The target is glutaredoxin from Bacillaceae.

Target sequence: MQGKEVIVYVSDNCKECDRVKEYLELLGADYKLKNVTEERNFLKELQTRHIYATPATIINGEVILGFQKQKIENELYDLSIK

Starting antibody Fv, with heavy (HC) and light (LC) chains each numbered sequentially: VH: QVQLQESGPGLVKPSETLSLTCTVSGGSISNDDYIWGWIRQPPGKGLEWIGSIFDDGLTSYNPSLKSRVTISVDTSKNQFSLKMNSMTAADTAVYYCARTGLTRLGGLGPELAPLFDYWGQGTLVTVSS VL: QSALTQPPSVSGAPGQRVAISCTGSSANIGGGVSVHWYQQLPRTAPKLLIYGNSNRPSGVPDRFSGSQSGTSASLVITGLQPEDEADYFCQSDDLRLSAHVFGTGTKVTVL

Co-folded model of the target and the binder:
């Protein structure tokens, strides 16, 4: 987890976004929030990456759509196989 | 309703630049609900996305083509354009312009991943000496 | 440069059922990115057939259906008719490449 860049794109009124934030906090991960409802430039960041859903969690460049606990944990601990 | 029409030369010499224009009618490019794209299809083969442009000029390109592609928009003419440098025989294809529908601007969901709901008729571009 | 694999051809008699697979990876279909399907009649532009894995646009008959599971998607045509003879392409997005990706295409032949 140390040294991993974690960015979470979220929108307002998003229950799955809350679940991602809560899970990252449970795991003790630091993360940066980008709220696409508050800042349109964050929305365009997602769209140019071909991401059209929130929450979108980016861990060192790897994109996880929605609340996928196991994928988040695997990327934080480098356990996943692509 | 919305119609897209490609225009430009059908023959390009090797190493030269392809220049195509898509004219949109029955709708407005300045509508920020939509993204405008170029897709090509070599004869007898599959489809390849080249790139897309938003109403405000922001672009996204296929990484395999990015170094030689420029897409631009002219909202006053309701047109968007493709330039592709350093053409080779491998670039011979039918070139389509298309609209990418986003049904909920400001709302996000996986079912809103870009789909190409309107296509031009396509224009064959042959790269030959 | 397609990232999605389809069988090159499938065939069936009128009235039969055919299925077309579209196989991707964890970077696209397996990552939760929707799959769209296009029908391309000879010498015409592709036409949207199915979007968001399973939704039919207005005017598309209900004999066309789509589904997704794991890293793959499927288009099913029931009650096959002669006018269904065409090329069919799946499309998704690749989150690693940041690109729209199309399938290799499947020719449906009606016997």

All structures and binding effects described here are computed, and none is measured.

Candidate 1 is HC p.Glu111Trp + HC p.Pro114Ala + LC p.Ser98Glu. Predicted binding is stronger than for the starting design, and this becomes the current lead. The start has no reliable placement on the target. Now HC Trp111 and Ala114, both in CDR-H3, rest against target Ala53 and Tyr52 respectively, while LC Glu98 in CDR-L3 makes a backbone hydrogen bond to target His50. Together the edits seem to give the antibody a foothold on this loop, though their shares cannot be separated.

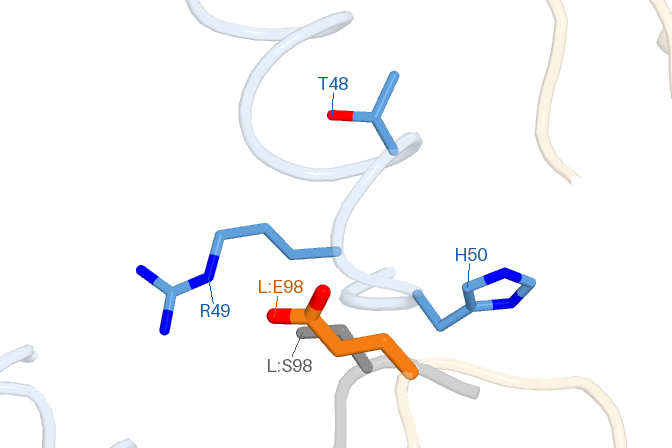
LC p.Ser98Glu beside target Thr48, Arg49 and His50, with the old side chain gray, the new one orange and target residues blue. These views use one predicted model apiece and draw its polar contacts as dashes; the text goes by what most predictions agree on, which may be fewer bonds.

Candidate 2, HC p.Asp56Glu + LC p.Gly31Asp + LC p.Ala99Lys, leaves predicted binding about the same, so the current lead stays. HC Glu56 keeps the aspartate's salt bridge to target Lys44, and LC Lys99 only grazes target His50, as alanine does. LC Asp31 turns a faint CDR-L1 contact into a salt bridge with target Lys71, but HC Leu112 leaves target Leu43. An added charge pair need not bring a net gain.

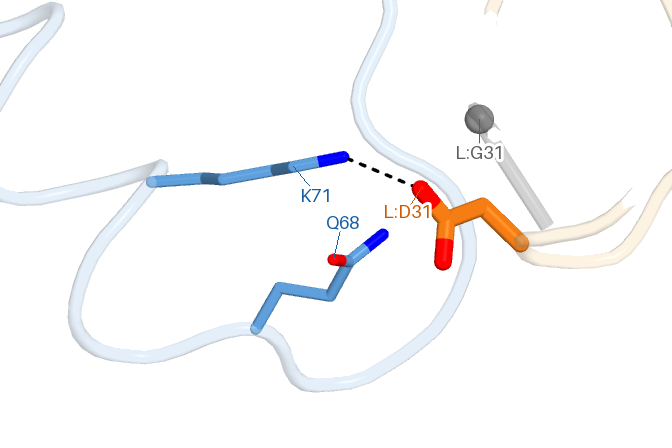
LC p.Gly31Asp with target Gln68 and Lys71.

Candidate 3 carries LC p.Val33Gly + LC p.Leu95Ile. Predicted binding is essentially unchanged, and the edits are dropped. LC Gly33 gives up a marginal touch on target Leu65, and LC Ile95 trades leucine's packing there for glancing contacts with target Arg49, His50 and Ile51. Meanwhile HC Leu102 settles against target Gln47 and LC Asp93 hydrogen-bonds to target His50, which may offset the losses.

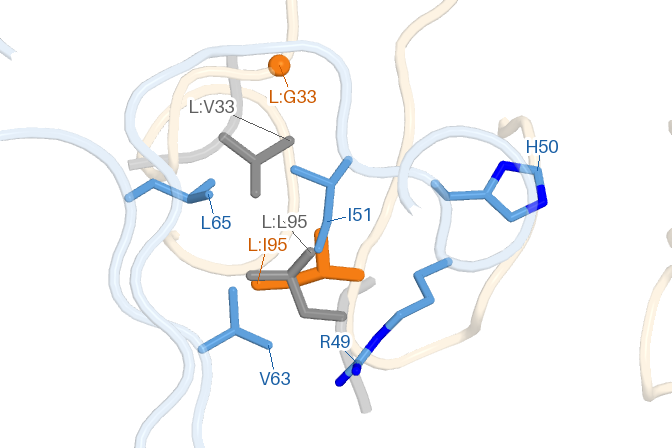
LC p.Val33Gly + LC p.Leu95Ile near target His50, Ile51 and Leu65.

Candidate 4 is HC p.Trp111Phe alone. It matches the current lead in predicted binding and does not replace it. The phenyl ring keeps tryptophan's contact with target Ala53 and adds target Tyr52, which HC Leu112 lets go. In this pose, either aromatic side chain appears adequate.

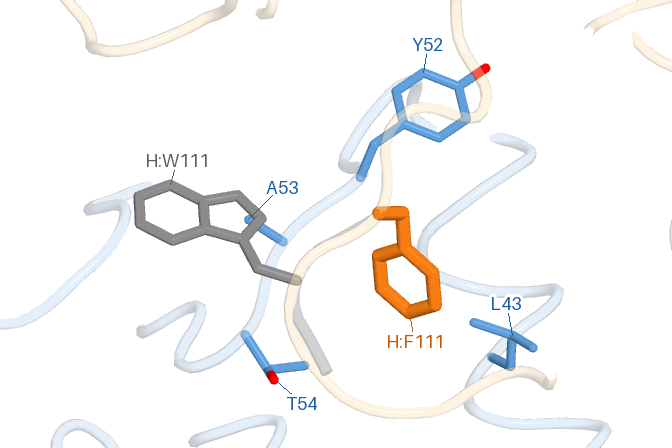
HC p.Trp111Phe with target Leu43, Tyr52, Ala53 and Thr54.

With candidate 5, HC p.Leu58Tyr + HC p.Leu108Phe + HC p.Ala114Tyr, predicted binding is weaker, and the edits are set aside. In the current lead, HC Leu58 lies against target Thr48, HC Leu108 brushes target Glu16 and HC Ala114 meets target Tyr52. With rings at all these positions, the complex cannot be placed reliably. Crowding is plausible, but no single edit can be blamed.

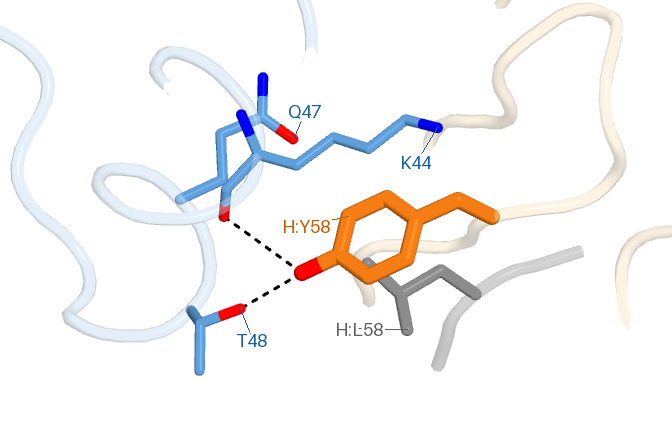
HC p.Leu58Tyr near target Lys44, Gln47 and Thr48.

Candidate 6, HC p.Leu108Ile, makes no real difference to predicted binding and is not kept. A faint contact with target Glu16 becomes an equally faint one with target Asn13, so neither isomer finds much to grip. LC Arg96 gains a salt bridge to target Glu62, while HC Leu112 loses target Leu43 and Tyr52.

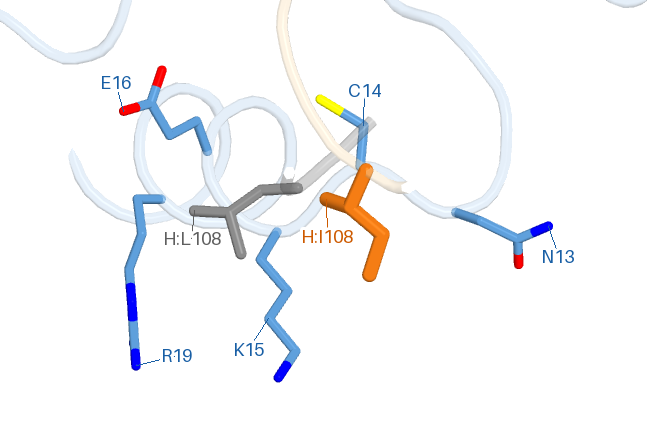
HC p.Leu108Ile near target Asn13, Cys14 and Glu16.

Candidate 7 is HC p.Phe54Val. Predicted binding is weaker, so phenylalanine stays. Its ring, in CDR-H2, lies across Gln47 and Thr48 on a target helix, and with valine no dependable pose remains. Valine is also hydrophobic, but is probably too short to cover that surface.

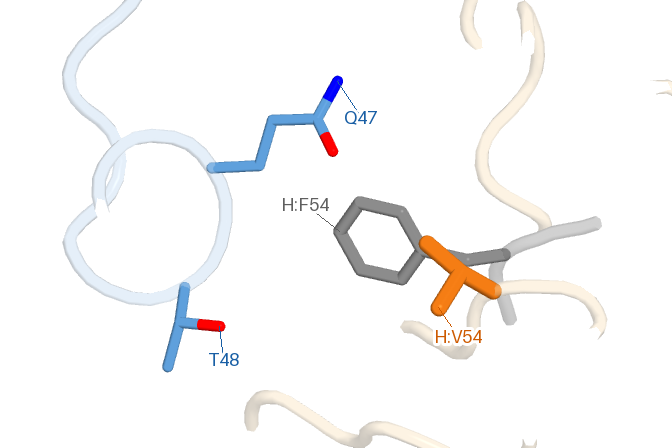
HC p.Phe54Val with target Gln47 and Thr48.

For candidate 8, LC p.Asp93Val + LC p.His100Ala, predicted binding is much weaker, and the current lead stands. Before the edits, LC Asp93 sits against target Tyr52, and LC His100 against both target His50 and Tyr52. Afterwards the antibody has no well-defined position. Removing a carboxylate and an imidazole together likely dismantles the CDR-L3 surface that receives these target rings.

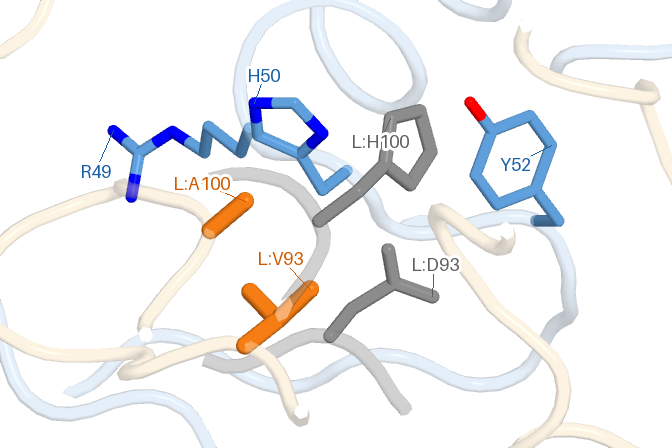
LC p.Asp93Val + LC p.His100Ala with target Arg49, His50 and Tyr52.

Candidate 9 combines HC p.Leu102Arg + LC p.Asp93Glu. Predicted binding is much stronger, making it the current lead. Where aspartate packs only against target Tyr52, the longer LC Glu93 also reaches target His50 and hydrogen-bonds to it. HC Arg102 has no stable target contact, replacing a leucine that merely skims target Gln47.

CDR-H3 contacts shift too: HC Trp111 pairs backbone to backbone with target Tyr52, and HC Thr103 gains a backbone hydrogen bond to target Gln47. The gain comes despite HC Leu112 losing its packing and HC Arg104 approaching the like-charged target Arg40. Glutamate's reach is an appealing explanation, but the arginine could act indirectly through loop shape.

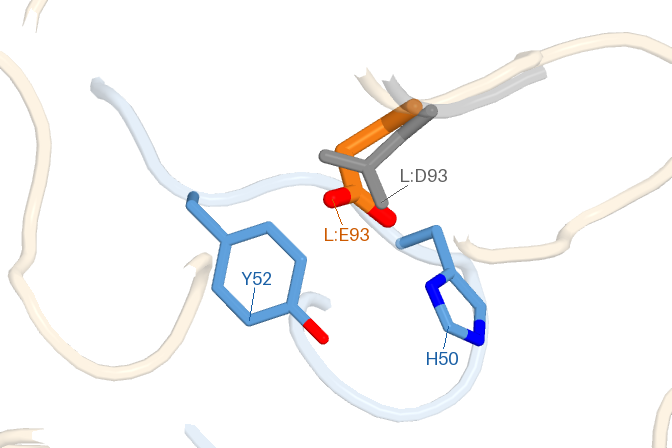
LC p.Asp93Glu with target His50 and Tyr52.

Candidate 10, LC p.Gly32Ala, is level with the current lead in predicted binding and is not adopted. Glycine just reaches target Leu65, and alanine adds only a light touch on target Gln68. This part of CDR-L1 seems too peripheral for a methyl group to matter.

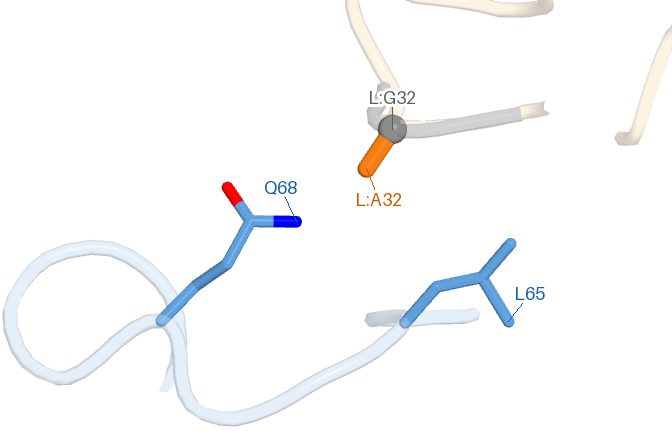
LC p.Gly32Ala with target Leu65 and Gln68.

Candidate 11 is HC p.Asp55Leu. Predicted binding holds about steady, and aspartate is retained. The salt bridge to target Lys44 disappears, leucine finds no lasting partner, and HC Asp32 stops packing against target Arg40. The bridge appears dispensable, perhaps because neighboring HC Asp56 can serve the same lysine.

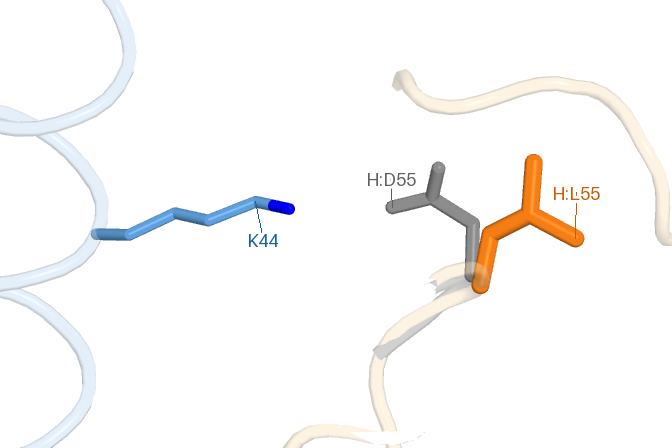
HC p.Asp55Leu with target Lys44.

Candidate 12, HC p.Ile35Lys + LC p.Glu93Val, gives much weaker predicted binding and is discarded. HC Lys35 in CDR-H1 hydrogen-bonds to target Tyr52, where isoleucine only brushes target Gln47. LC Val93 still packs against target His50 and Tyr52 but cannot keep glutamate's hydrogen bond. Also lost are HC Phe54's contact with target Gln47, the HC Asp55 salt bridge and HC Trp111's backbone pairing. Both candidates with LC Val93 fare poorly, suggesting a need for polarity, although each carries another edit.

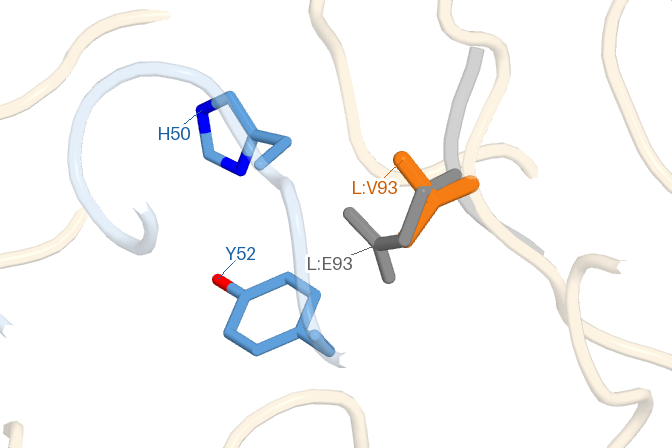
LC p.Glu93Val with target His50 and Tyr52.

Candidate 13 pairs HC p.Trp111Leu + HC p.Ala114Asp. Predicted binding is weaker, and neither edit is kept. In the current lead, HC Trp111 nestles among target Val36, Leu43, Leu46, Tyr52 and Thr54. Leucine retains only Tyr52 and loses the backbone pairing. HC Asp114 meets target Tyr52 as alanine does, but brings a charge against the ring. An underfilled hydrophobic site and the cost of burying that charge could both contribute.

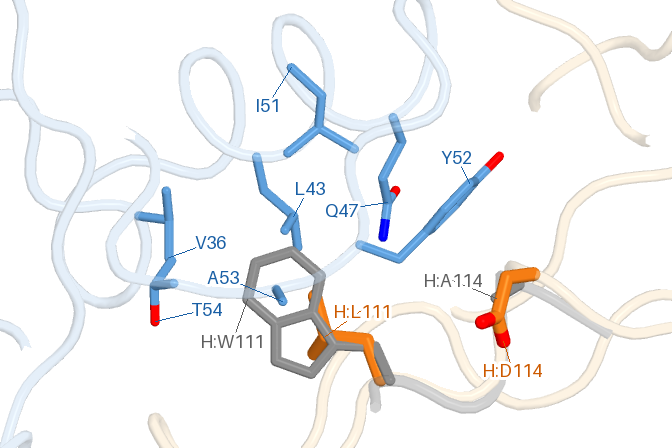
HC p.Trp111Leu + HC p.Ala114Asp with target Val36, Leu43, Tyr52 and Thr54.

Candidate 14 is HC p.Leu108Ser. Predicted binding is stronger, and it takes over as the current lead. Leucine has no persistent target contact, whereas serine tucks against target Cys14 and forms a backbone-to-backbone hydrogen bond with target Thr54. HC Thr103 loses its backbone bond to target Gln47. Since the new bond uses main-chain atoms, serine's advantage may be its small size, letting the loop approach more closely than leucine or isoleucine allows.

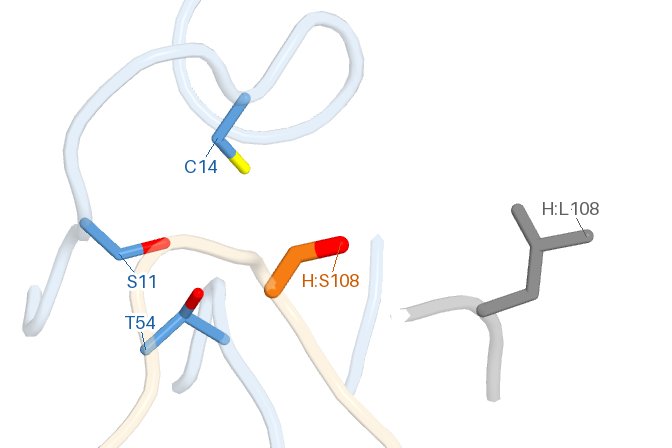
HC p.Leu108Ser with target Ser11, Cys14 and Thr54, the old binder overlaid on the new pose.

Candidate 15, LC p.Val33Met + LC p.Ala99Asp, has weaker predicted binding and is passed over. LC Met33 packs against target Ile51 and Leu65, beyond valine's slight touch, and LC Leu95 also gains target Ile51. LC Asp99, like alanine, hardly meets target His50. However, HC Ser60 loses its hydrogen bond to target His50, HC Thr103 its packing on target Gln47, and LC Glu98 its packing on target Arg49. These central losses may outweigh the added hydrophobic contact.

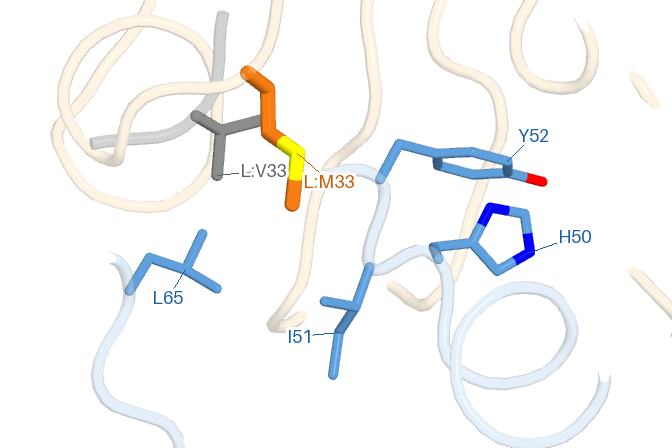
LC p.Val33Met with target His50, Ile51 and Leu65.

Candidate 16 is HC p.Asp55Trp + HC p.Ala114Val + LC p.Glu98Thr. Predicted binding is much weaker, leaving the current lead in place. HC Trp55 forfeits the salt bridge to target Lys44, and HC Val114 the packing on target Tyr52. LC Thr98 rests against target His50 but lacks glutamate's backbone bond to it and salt bridge to target Arg49.

HC Thr103 and Ser108 also lose hydrogen bonds, and HC Arg102 nears the like-charged target Arg40. New contacts from HC Ile35 and Trp111 apparently do not compensate. Leucine removes the HC Asp55 bridge harmlessly, so tryptophan's bulk or the other edits are likelier causes.

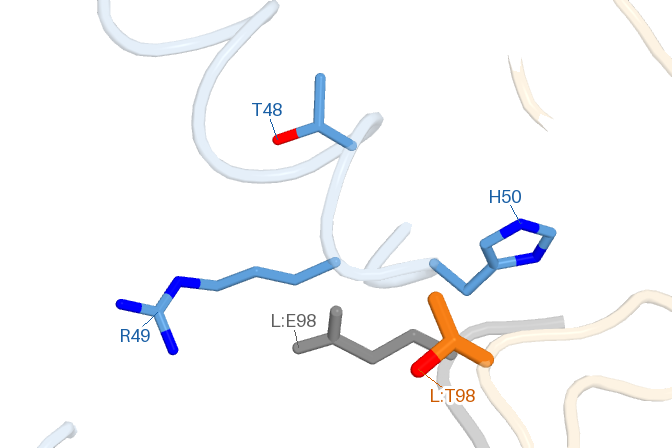
LC p.Glu98Thr with target Thr48, Arg49 and His50.

Candidate 17, HC p.Leu58Tyr, leaves predicted binding roughly where it is, and leucine stays. Tyrosine covers target Thr48 as leucine does, though the HC Asp55 salt bridge and LC His100's backbone bond to target His50 drop out. This tolerance hints that candidate 5 suffers from its other edits, although it is built on an earlier lead.

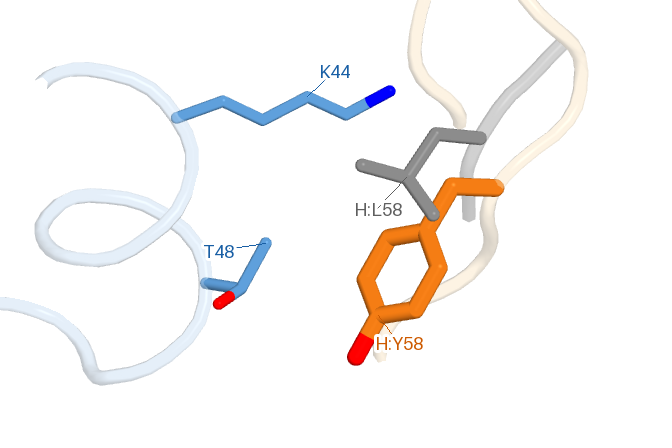
HC p.Leu58Tyr with target Lys44 and Thr48.

With candidate 18, HC p.Phe54Gln + HC p.Trp111Tyr, predicted binding is much weaker, and the edits are rejected. HC Gln54 only skims target Lys44 and Gln47, where phenylalanine packs against both and Thr48. HC Tyr111 keeps just a trace of contact with target Tyr52, abandoning tryptophan's hydrophobic site. HC Asp55, Thr103 and Ser108 lose interactions too. Both replacements are more polar and probably suit these surfaces poorly, but their effects are not separated.

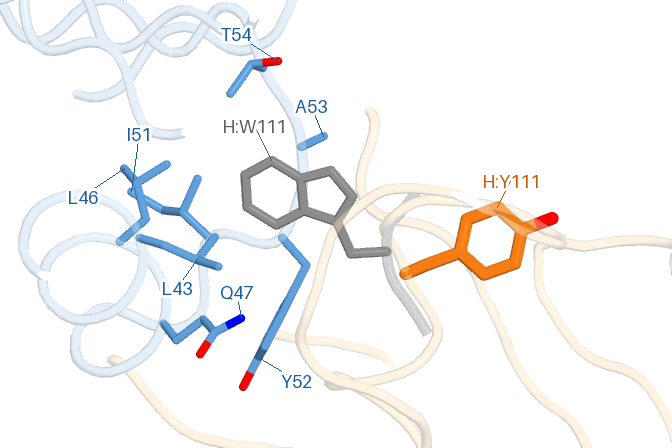
HC p.Trp111Tyr with target Leu43, Leu46, Tyr52 and Thr54.

The best design overall is candidate 14, carrying HC p.Leu102Arg + HC p.Leu108Ser + HC p.Glu111Trp + HC p.Pro114Ala + LC p.Asp93Glu + LC p.Ser98Glu. Its predicted binding is much stronger than the start's, and its interface is modelled with confidence.

Its sequence: VH: QVQLQESGPGLVKPSETLSLTCTVSGGSISNDDYIWGWIRQPPGKGLEWIGSIFDDGLTSYNPSLKSRVTISVDTSKNQFSLKMNSMTAADTAVYYCARTGRTRLGGSGPWLAALFDYWGQGTLVTVSS VL: QSALTQPPSVSGAPGQRVAISCTGSSANIGGGVSVHWYQQLPRTAPKLLIYGNSNRPSGVPDRFSGSQSGTSASLVITGLQPEDEADYFCQSEDLRLEAHVFGTGTKVTVL

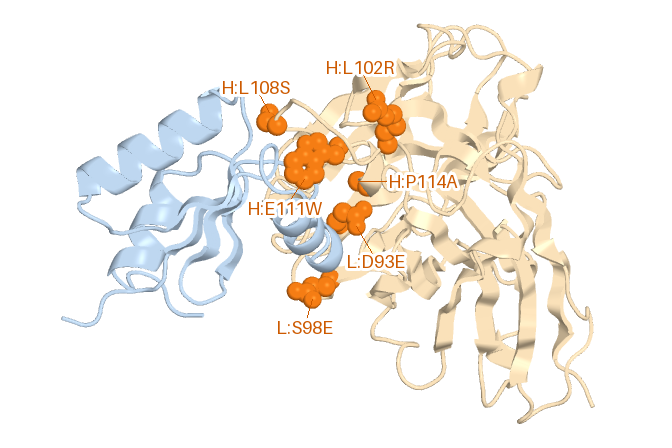
The whole final complex, with the target pale blue, the binder pale orange and side chains that differ from the start as orange spheres.

The predictions favor a binder that surrounds the target's His50–Thr54 loop and the preceding helix. Target His50 and Tyr52 suit polar side chains that also pack, as LC Glu93 and His100 do, with a small HC Ala114 alongside. The hydrophobic site around target Val36, Leu43 and Leu46 suits HC Trp111, although phenylalanine suffices in an earlier pose. Target Gln47 and Thr48 favor the broad ring of HC Phe54, and a small serine at HC 108 permits backbone pairing with target Thr54. Acidic residues complement the basic rim: HC Asp32 at target Arg40, HC Asp55 or Asp56 at target Lys44, and LC Glu98 at target Arg49.

The predictions argue against shrinking HC Phe54 and, from combined edits only, against valine at LC 93, leucine or tyrosine at HC 111, and larger residues at HC 114. Extra CDR-L1 contacts bring no predicted gain in the candidates tried, so preserving the central packing and hydrogen bonds comes first.